The target is a DUF4352 domain-containing protein from Lentzea.

Target sequence: MGYSAEVTLNSVTTATKGGPPIDIKPESGTFVILEITYVGKKGKYPVNPMYWHLITPDGKDIDQIKGNAMLASPADDLEAGDVEAGKTLKGRVALDAKLDPGTKIVVTDVLDKPIGEWVL

Starting binder sequence: MKRVRKAKIDIEEKDGILTVRVELEVNKEGAEEVEEFIKFVRRKIKKYFKRKLDYEIERYDDYVLIRVFARMRASKESIHFVKIAIEYLLQ

Structure prediction before any mutation:
């Protein structure tokens, strides 16, 4: 019938460059690094780093196709795929964005519907 | 990365498939770093797009030739990734 998971934003940090093996620089100022946990509850729950968004205080929506985010290479970067019921998946997502007070992190489902929100 | 002397790049989008062929003539001094970057891109393509990147290396007296091949679904994500990867490679 469906699928469900619990999604946790464990931490938000920043970096001035990508991780090894390359030294990629962010275009917008910083890489914002999201540490994320999914715990599968029912079925196969879709996971994709593209579902993670940073919303600036003035309302701009930033995802992984902005800047150099996809080359940032945080440790244990989040893999696209599914998390199955009873399984845990942890990973990091880098976004090429500045981290200002009032920033929101939003995760969506496959239909771009918000399923989680954190105000920083 | 200024280690690439010459590059031949063929990117084709057809029937929803993005096909990438790259041939690089690389200074011997930079070949390890270029190969390391290609391996990194291979890991990313597998993680993000669930596809394989293949590459071959031929070593000559004064340069190294690296041929790269990848196919993946054409999308905003894969097109952007290929674009920024090539830009990094050739800087």
């Amino acid at each position: 019938m469906g699928y469900s998971a619990e999604v946790t934003l464990n931490s938000v940090t920043t970096a001035t460059k990508g991780g090894p093996p390359i030294d990629i620089k962010p275009e917008s100022g910083t890489f914002v690094i999201l540490e994320i946990t999914y715990v599968g509850k029912k079925g196969k729950y879709p996971v994709n780093p593209m579902y993670w968004h940073l919303i600036t205080p003035d309302g701009k929506d930033i995802d992984q196709i902005k800047g150099n985010a996809m080359l940032a290479s945080p440790a244990d970067d989040l893999e696209a795929g599914d998390v199955e019921a009873g399984k845990t998946l942890k990973g990091r997502v880098a976004l090429d964005a500045k981290l200002d007070p009032g920033t929101k992190i939003v995760v969506t489902d496959v239909l771009d519907k918000p399923i989680g929100e954190w105000v920083l | 990365m200024k280690r690439v002397r010459k590059a031949k790049i063929d990117i084709e989008e057809k029937d929803g498939i993005l096909t990438v062929r790259v041939e690089l003539e690389v200074n011997k001094e930079g070949a390890e770093e270029v190969e390391e970057f290609i391996k990194f891109v291979r890991r990313k393509i597998k993680k993000y797009f669930k596809r394989k990147l293949d590459y071959e290396i031929e070593r000559y007296d004064d340069y190294v030739l690296i041929r790269v091949f990848a196919r993946m679904r054409a999308s905003k994500e894969s097109i952007h990734f290929v674009k920024i990867a090539i830009e990094y490679l050739l800087q």

All structures and binding effects described here were computed, not measured.

The first trial changed the binder's Arg43 to Gln, on helix 1, where the arginine only grazed the target's Pro21. The mutation was predicted to be harmless. Gln43 made no lasting contact, suggesting that little depended on this position. The starting design remained the template, the best design so far and the base for each new trial.

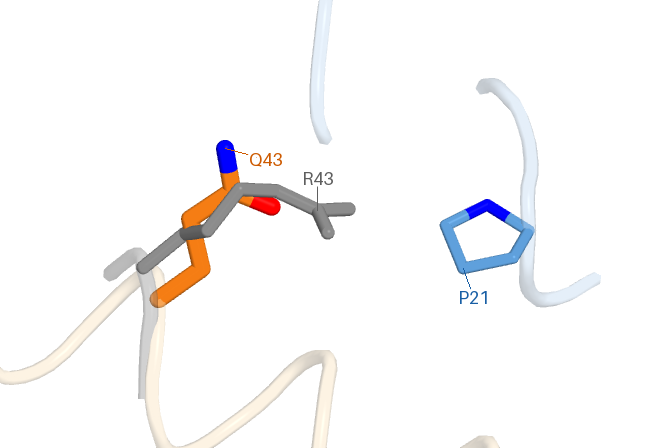
Arg43 to Gln near the target's Pro21, with the old side chain gray, the new one orange and target residues blue. Dashes in these pictures mark polar contacts in a single prediction; a bond that most other predictions lack is treated as absent in the text.

Trial 2 combined Phe40 to Tyr with Phe81 to His. Phe40, on helix 1, lay against the target's Pro21, Ile22, Leu71 and Ser73, while Phe81, on helix 2, covered its Met70 and Leu71. The modelled interaction got far weaker, and the binder could not be placed reliably. Both mutations brought polar groups to a greasy surface, a plausible cost, though either could have been responsible.

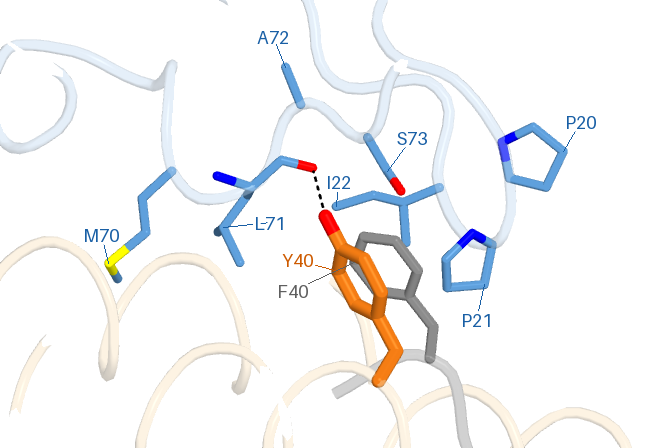
Phe40 to Tyr, with target residues including Pro21, Ile22, Leu71 and Ser73.

Next came Phe40 to Met and His80 to Asn. The histidine, on helix 2, rested on the target's Ile65 and hydrogen-bonded to the backbone of Ile65 and Gly67. This pair was predicted to be very harmful. Met40 reached only the target's Pro21 and Ile22, and Asn80 touched Ile65 without the hydrogen bonds. New contacts from the binder's Lys44 apparently could not offset losses on both helices.

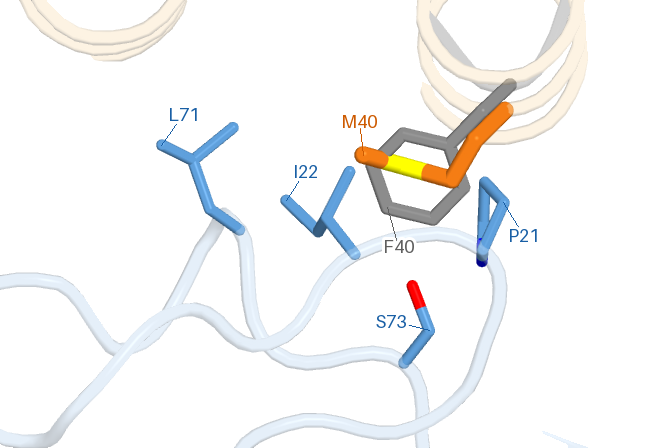
Phe40 to Met beside the target's Pro21, Ile22, Leu71 and Ser73.

Trial 4 changed the binder's Phe49 to Arg at the end of helix 1, where the ring touched the target's Met70. The modelled interaction weakened. Arg49 found no stable partner, and the binder's Lys47 lost its salt bridge and hydrogen bond to the target's Asp77. Replacing a hydrophobic ring with a charge probably unsettled this end of the helix.

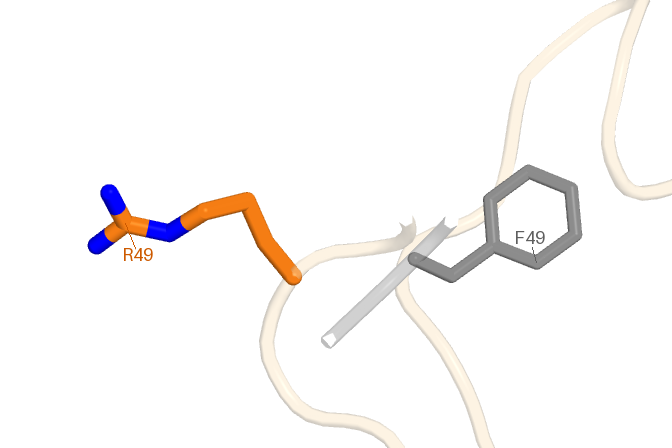
Phe49 to Arg, with the old binder laid onto the new pose and no target residue close enough to draw.

On helix 2, the binder's Glu77 leaned against the target's Met50 and Ile65. Trial 5 changed Glu77 to Val, and the modelled interaction held level. Valine kept both contacts and added the target's Met70, while the binder's Lys76 slipped off Ile65. The charge seemed dispensable, but a more hydrophobic side chain was not enough for a gain.

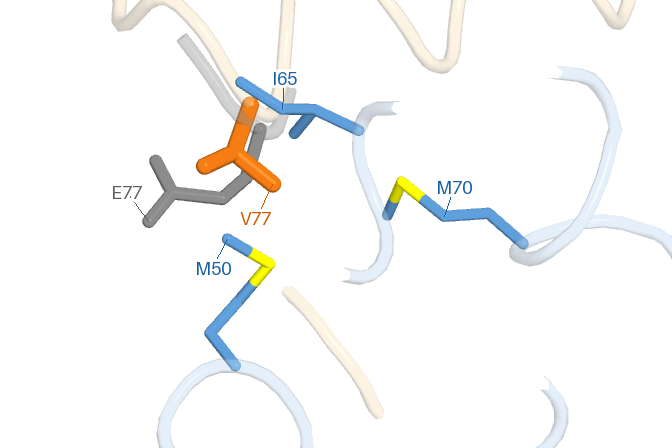
Glu77 to Val with the target's Met50, Ile65 and Met70.

Trial 6 paired Lys44 to Tyr with His80 to Thr. Lys44, on helix 1, formed a salt bridge with the target's Asp77, and His80 supplied the two backbone hydrogen bonds. The combination was predicted to be harmful. Both new residues touched the target's Met70, but the salt bridge and those hydrogen bonds were gone, and the binder's Tyr48 traded Met70 for other partners. The lost polar contacts may explain the decline, though the two mutations could not be separated.

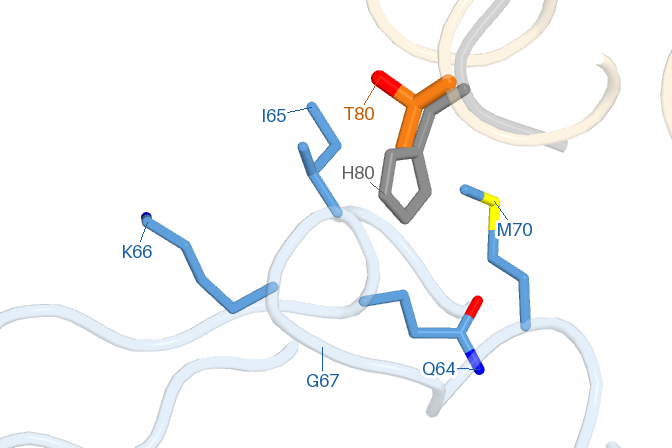
His80 to Thr beside the target's Ile65, Gly67 and Met70.

In trial 7, the mutation was Glu36 to Gln, at a helix 1 position that just brushed the target's Pro21. It left the modelled interaction essentially unchanged. Gln36 had no persistent contact, as might be expected at a tolerant edge of the interface.

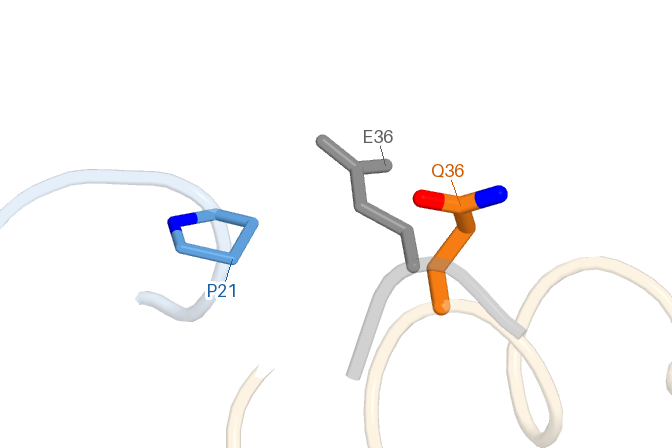
Glu36 to Gln near the target's Pro21.

Trial 8 changed Ala85 to Pro within helix 2, where the alanine made only glancing contact with the target's Leu71. The prediction was that this would be very harmful. No dependable binding arrangement emerged. Proline cannot donate the backbone hydrogen bond needed inside a helix, so it probably distorted the stretch carrying the binder's Phe81, Ile84 and Tyr88.

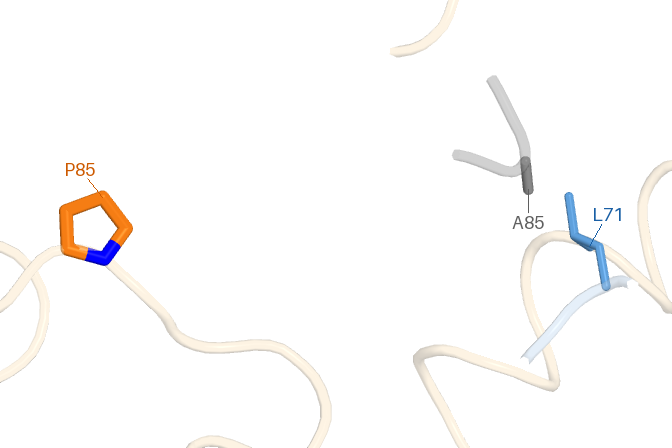
Ala85 to Pro near the target's Leu71, with the variant laid onto the earlier design's pose.

Trial 9 changed the binder's Glu77 to Pro, at the position facing the target's Met50 and Ile65. The modelled interaction got stronger, and this variant became the template. Pro77 touched the same two residues, so the contacts alone did not explain the gain. Position 77 lies in the first turn of helix 2, where proline fits well and can steady the backbone. That rigidity may be what it offered over both glutamate and valine.

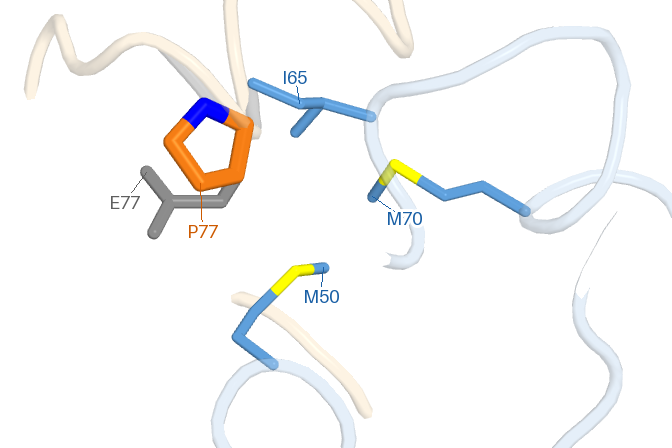
Glu77 to Pro with the target's Met50, Ile65 and Met70.

In the new template, the binder's Lys44 hydrogen-bonded to the backbone of the target's Met70 and Ala72, besides pairing with Asp77. Trial 10 reversed its charge with Lys44 to Glu, which was predicted to be harmless. Glu44 sat near the like-charged Asp77, and the binder's Lys50 lost its salt bridge to the target's Glu79. However, the binder's Tyr48 gained contacts with the target's Met50 and Gln64, including a hydrogen bond, which may have compensated.

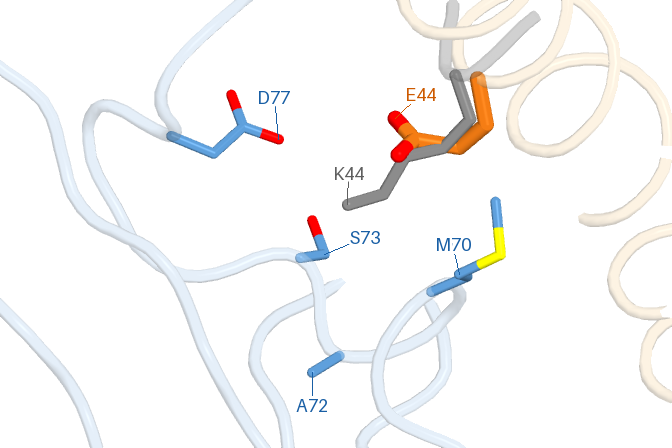
Lys44 to Glu near the target's Met70, Ala72 and Asp77.

Trial 11 brought together Tyr48 to Leu and Tyr88 to Trp. Tyr48, on helix 1, touched the target's Pro49 and Met70, and Tyr88, on helix 2, touched its Ile22 and Ile24. The pair was predicted to be helpful, and both mutations joined Pro77 in the template. Leu48 kept only Met70 and Trp88 only Ile22, so the gain did not come from reaching more residues. A better fit against these hydrophobic partners is possible, but neither mutation was tried alone.

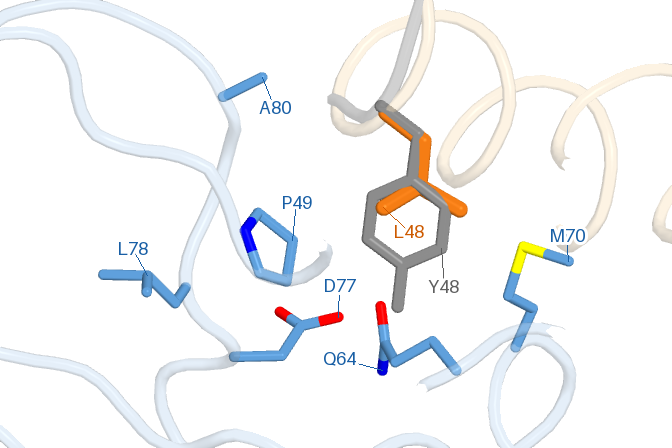
Tyr48 to Leu among target residues including Pro49 and Met70.

Val4 to Leu and Glu36 to Ser followed. Val4 sat in a binder loop with no regular target contact, while Glu36 now rested against the target's Pro21. The modelled interaction stayed about as strong. Leu4 remained uninvolved, Ser36 only skimmed Pro21, and the binder's Phe40 lost touch with the target's Ile22. Both mutated positions appeared peripheral.

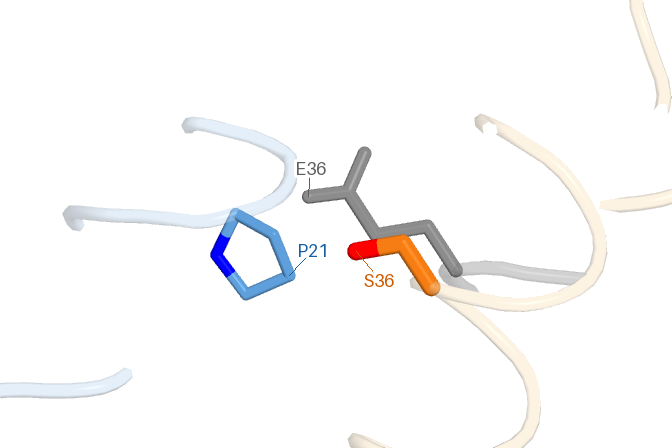
Glu36 to Ser near the target's Pro21.

Trial 13 tested Phe37 to Val with His80 to Leu. Phe37, on helix 1, met the target's Ile22, while His80 now touched Met70 in addition to its hold on Ile65 and Gly67. The modelled interaction became much weaker. Val37 still reached Ile22 and Leu80 still met Ile65 and Met70, but leucine's side chain cannot form hydrogen bonds. The binder's Lys50 also let go of the target's Glu79 and Ala80. Losing the histidine's bonds likely mattered, though the smaller residue at 37 may have contributed.

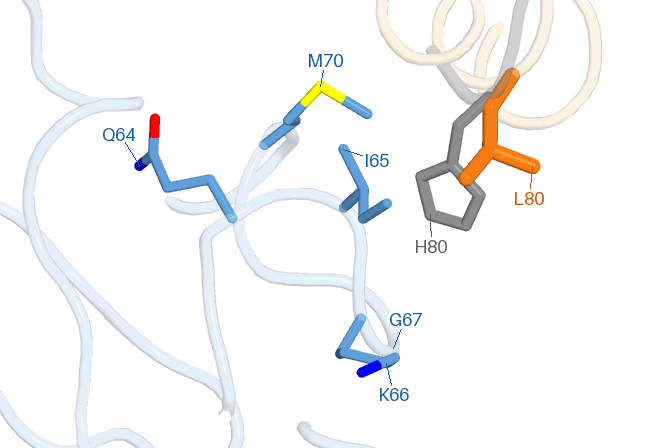
His80 to Leu beside the target's Ile65, Gly67 and Met70.

Trial 14 made Phe37 to Tyr, facing the target's Ile22, and Lys47 to Ala. That lysine, on helix 1, formed a salt bridge with the target's Asp77, touched Glu79 and shared a backbone hydrogen bond with Ala80. Together, the mutations were predicted to be harmless. Tyr37 kept Ile22, and Ala47 kept Glu79 and the backbone bond, which needs no particular side chain. The salt bridges of both Lys47 and Lys50 disappeared, suggesting that neither was essential.

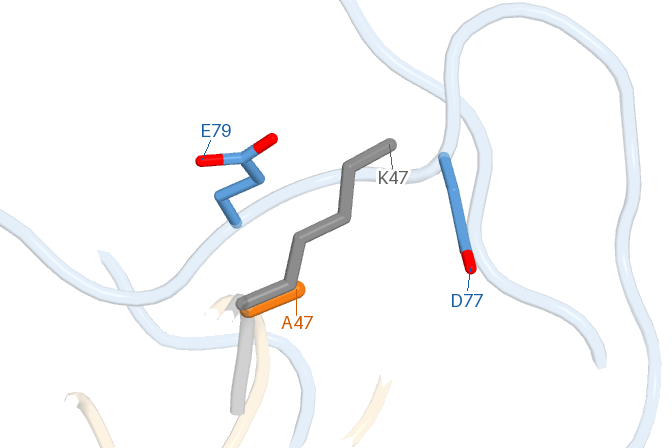
Lys47 to Ala near the target's Asp77 and Glu79.

The binder's Arg51, in the loop after helix 1, had no consistent contact with the target. With Arg51 to Glu in trial 15, the modelled interaction barely moved. Glu51 also stayed clear, which probably explains why the reversed charge mattered so little.

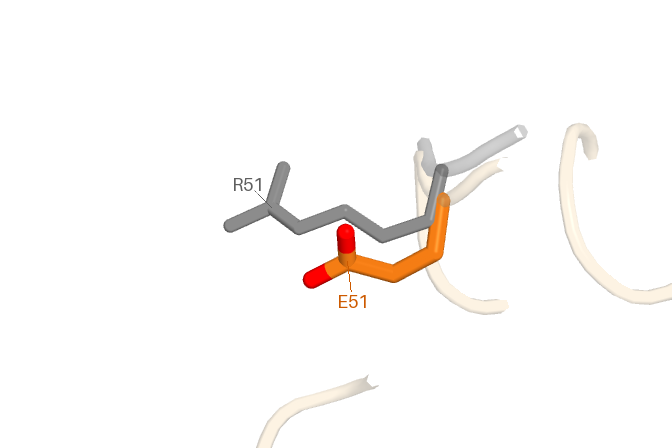
Arg51 to Glu, with no target residue close enough to draw.

Trial 16 altered helix 2 through His80 to Asn and Ile84 to Met. His80 held the target's backbone at Ile65 and Gly67, and Ile84 nestled against its Asn68 and Leu71. The result was a weaker modelled interaction. Met84 retained both partners, whereas Asn80 again made neither hydrogen bond, and the binder's Phe40 and Leu48 each shed a contact. Every variant lacking His80 had fared worse in the predictions, pointing to the histidine, although each also carried a second mutation.

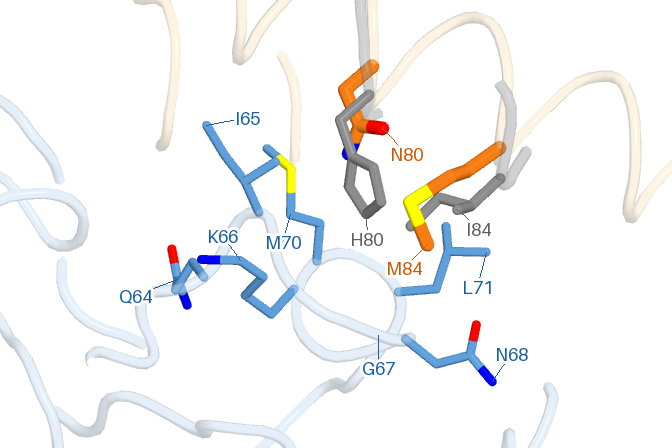
His80 to Asn and Ile84 to Met, with target residues including Ile65, Gly67, Asn68 and Leu71.

Trial 17 made the single mutation Ile84 to Asn, at the position against the target's Asn68 and Leu71. It was predicted to be harmful. Asn84 hydrogen-bonded to Asn68 and still touched Leu71, while the binder's Phe49 replaced Leu48 against the target's Met70. The new bond was probably poor compensation for losing a hydrophobic side chain beside Leu71.

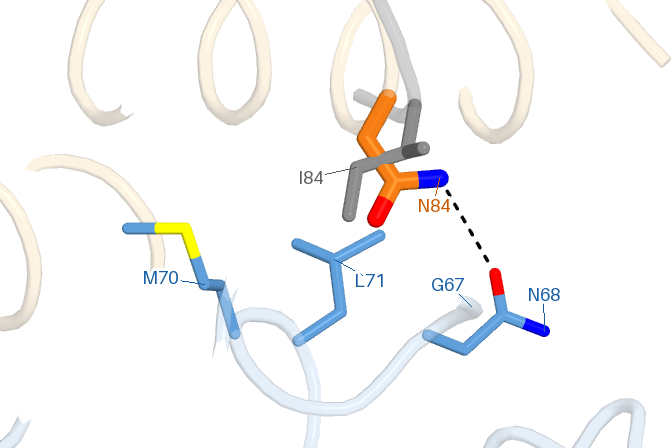
Ile84 to Asn with the target's Asn68 and Leu71.

Phe40 to Ile and Ala85 to Leu made up trial 18. Phe40 spanned the target's Pro21, Ile22, Leu71 and Ser73, and Ala85 lay at the fringe of Leu71. The modelled interaction weakened sharply. Like methionine before it, Ile40 missed Leu71 and Ser73, and Leu85 gained no real grip. The phenyl ring's reach was probably missed, and extra bulk at 85 may have added strain.

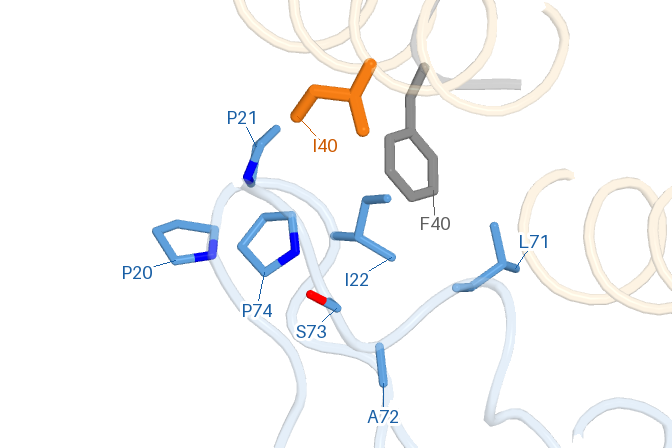
Phe40 to Ile with target residues including Pro21, Ile22, Leu71 and Ser73.

Trial 19 combined Leu48 to Asn with Ala85 to Phe, at positions that touched the target's Met70 and grazed its Leu71, respectively. These mutations were predicted to be very harmful. Asn48 left Met70 for faint contacts with the target's Pro49, Leu78 and Ala80, and Phe85 still hardly met Leu71. The binder's Lys44 and Lys47 each lost a hydrogen bond to the target's backbone. Polarity at 48, crowding at 85 or both could have been the cause.

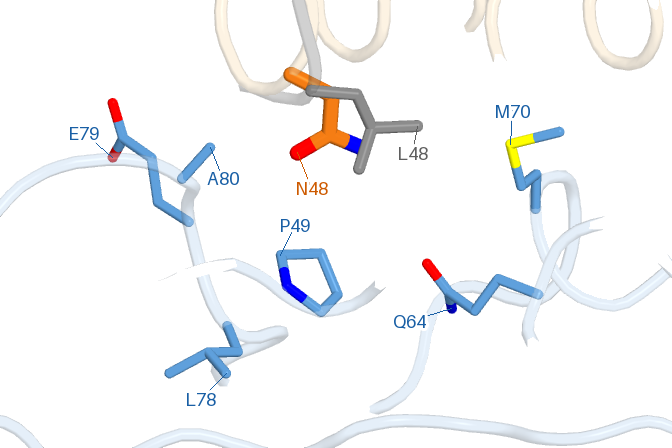
Leu48 to Asn among target residues including Pro49, Met70, Leu78 and Ala80.

The best design overall was the template from trial 11, carrying Tyr48 to Leu, Glu77 to Pro and Tyr88 to Trp. Its modelled interaction was far stronger than the starting design's, and its interface was predicted with confidence.

Final binder sequence: MKRVRKAKIDIEEKDGILTVRVELEVNKEGAEEVEEFIKFVRRKIKKLFKRKLDYEIERYDDYVLIRVFARMRASKPSIHFVKIAIEWLLQ

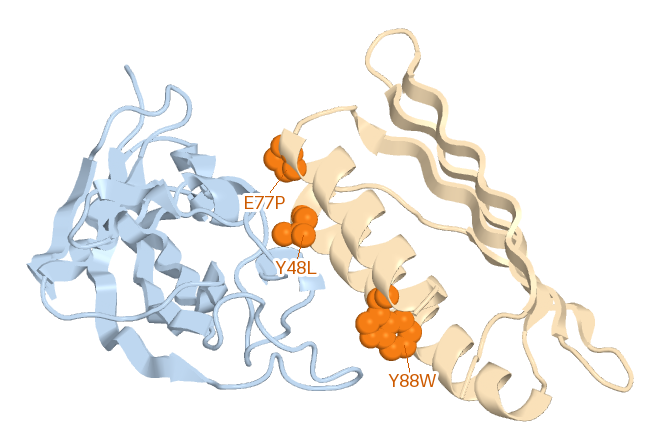
The final complex, with the target pale blue, the binder pale orange and the side chains that differ from the start as orange spheres.

For this target, the predictions favor hydrophobic coverage from both helices. The binder's Phe40 spans the target's Pro21, Ile22, Leu71 and Ser73, while Leu48, Phe81 and Ile84 cover Met70 and Leu71, and aromatic residues at 37 and 88 meet Ile22. They also favor His80, for its hydrogen bonds to the target's backbone at Ile65 and Gly67, and proline at binder position 77, against Met50 and Ile65. The case for Phe40, His80 and Phe81 rests on paired mutations, as does that for Leu48 and Trp88.

Binder positions 4, 36, 43 and 51 appear tolerant, and the salt bridges to the target's Asp77 and Glu79 look individually dispensable. The predictions argue against arginine at binder position 49, asparagine at 84 and proline at 85. Less conclusively, they favor keeping Ala85 small, keeping polar replacements out of 48 and 81, and leaving Phe40 and His80 as they are.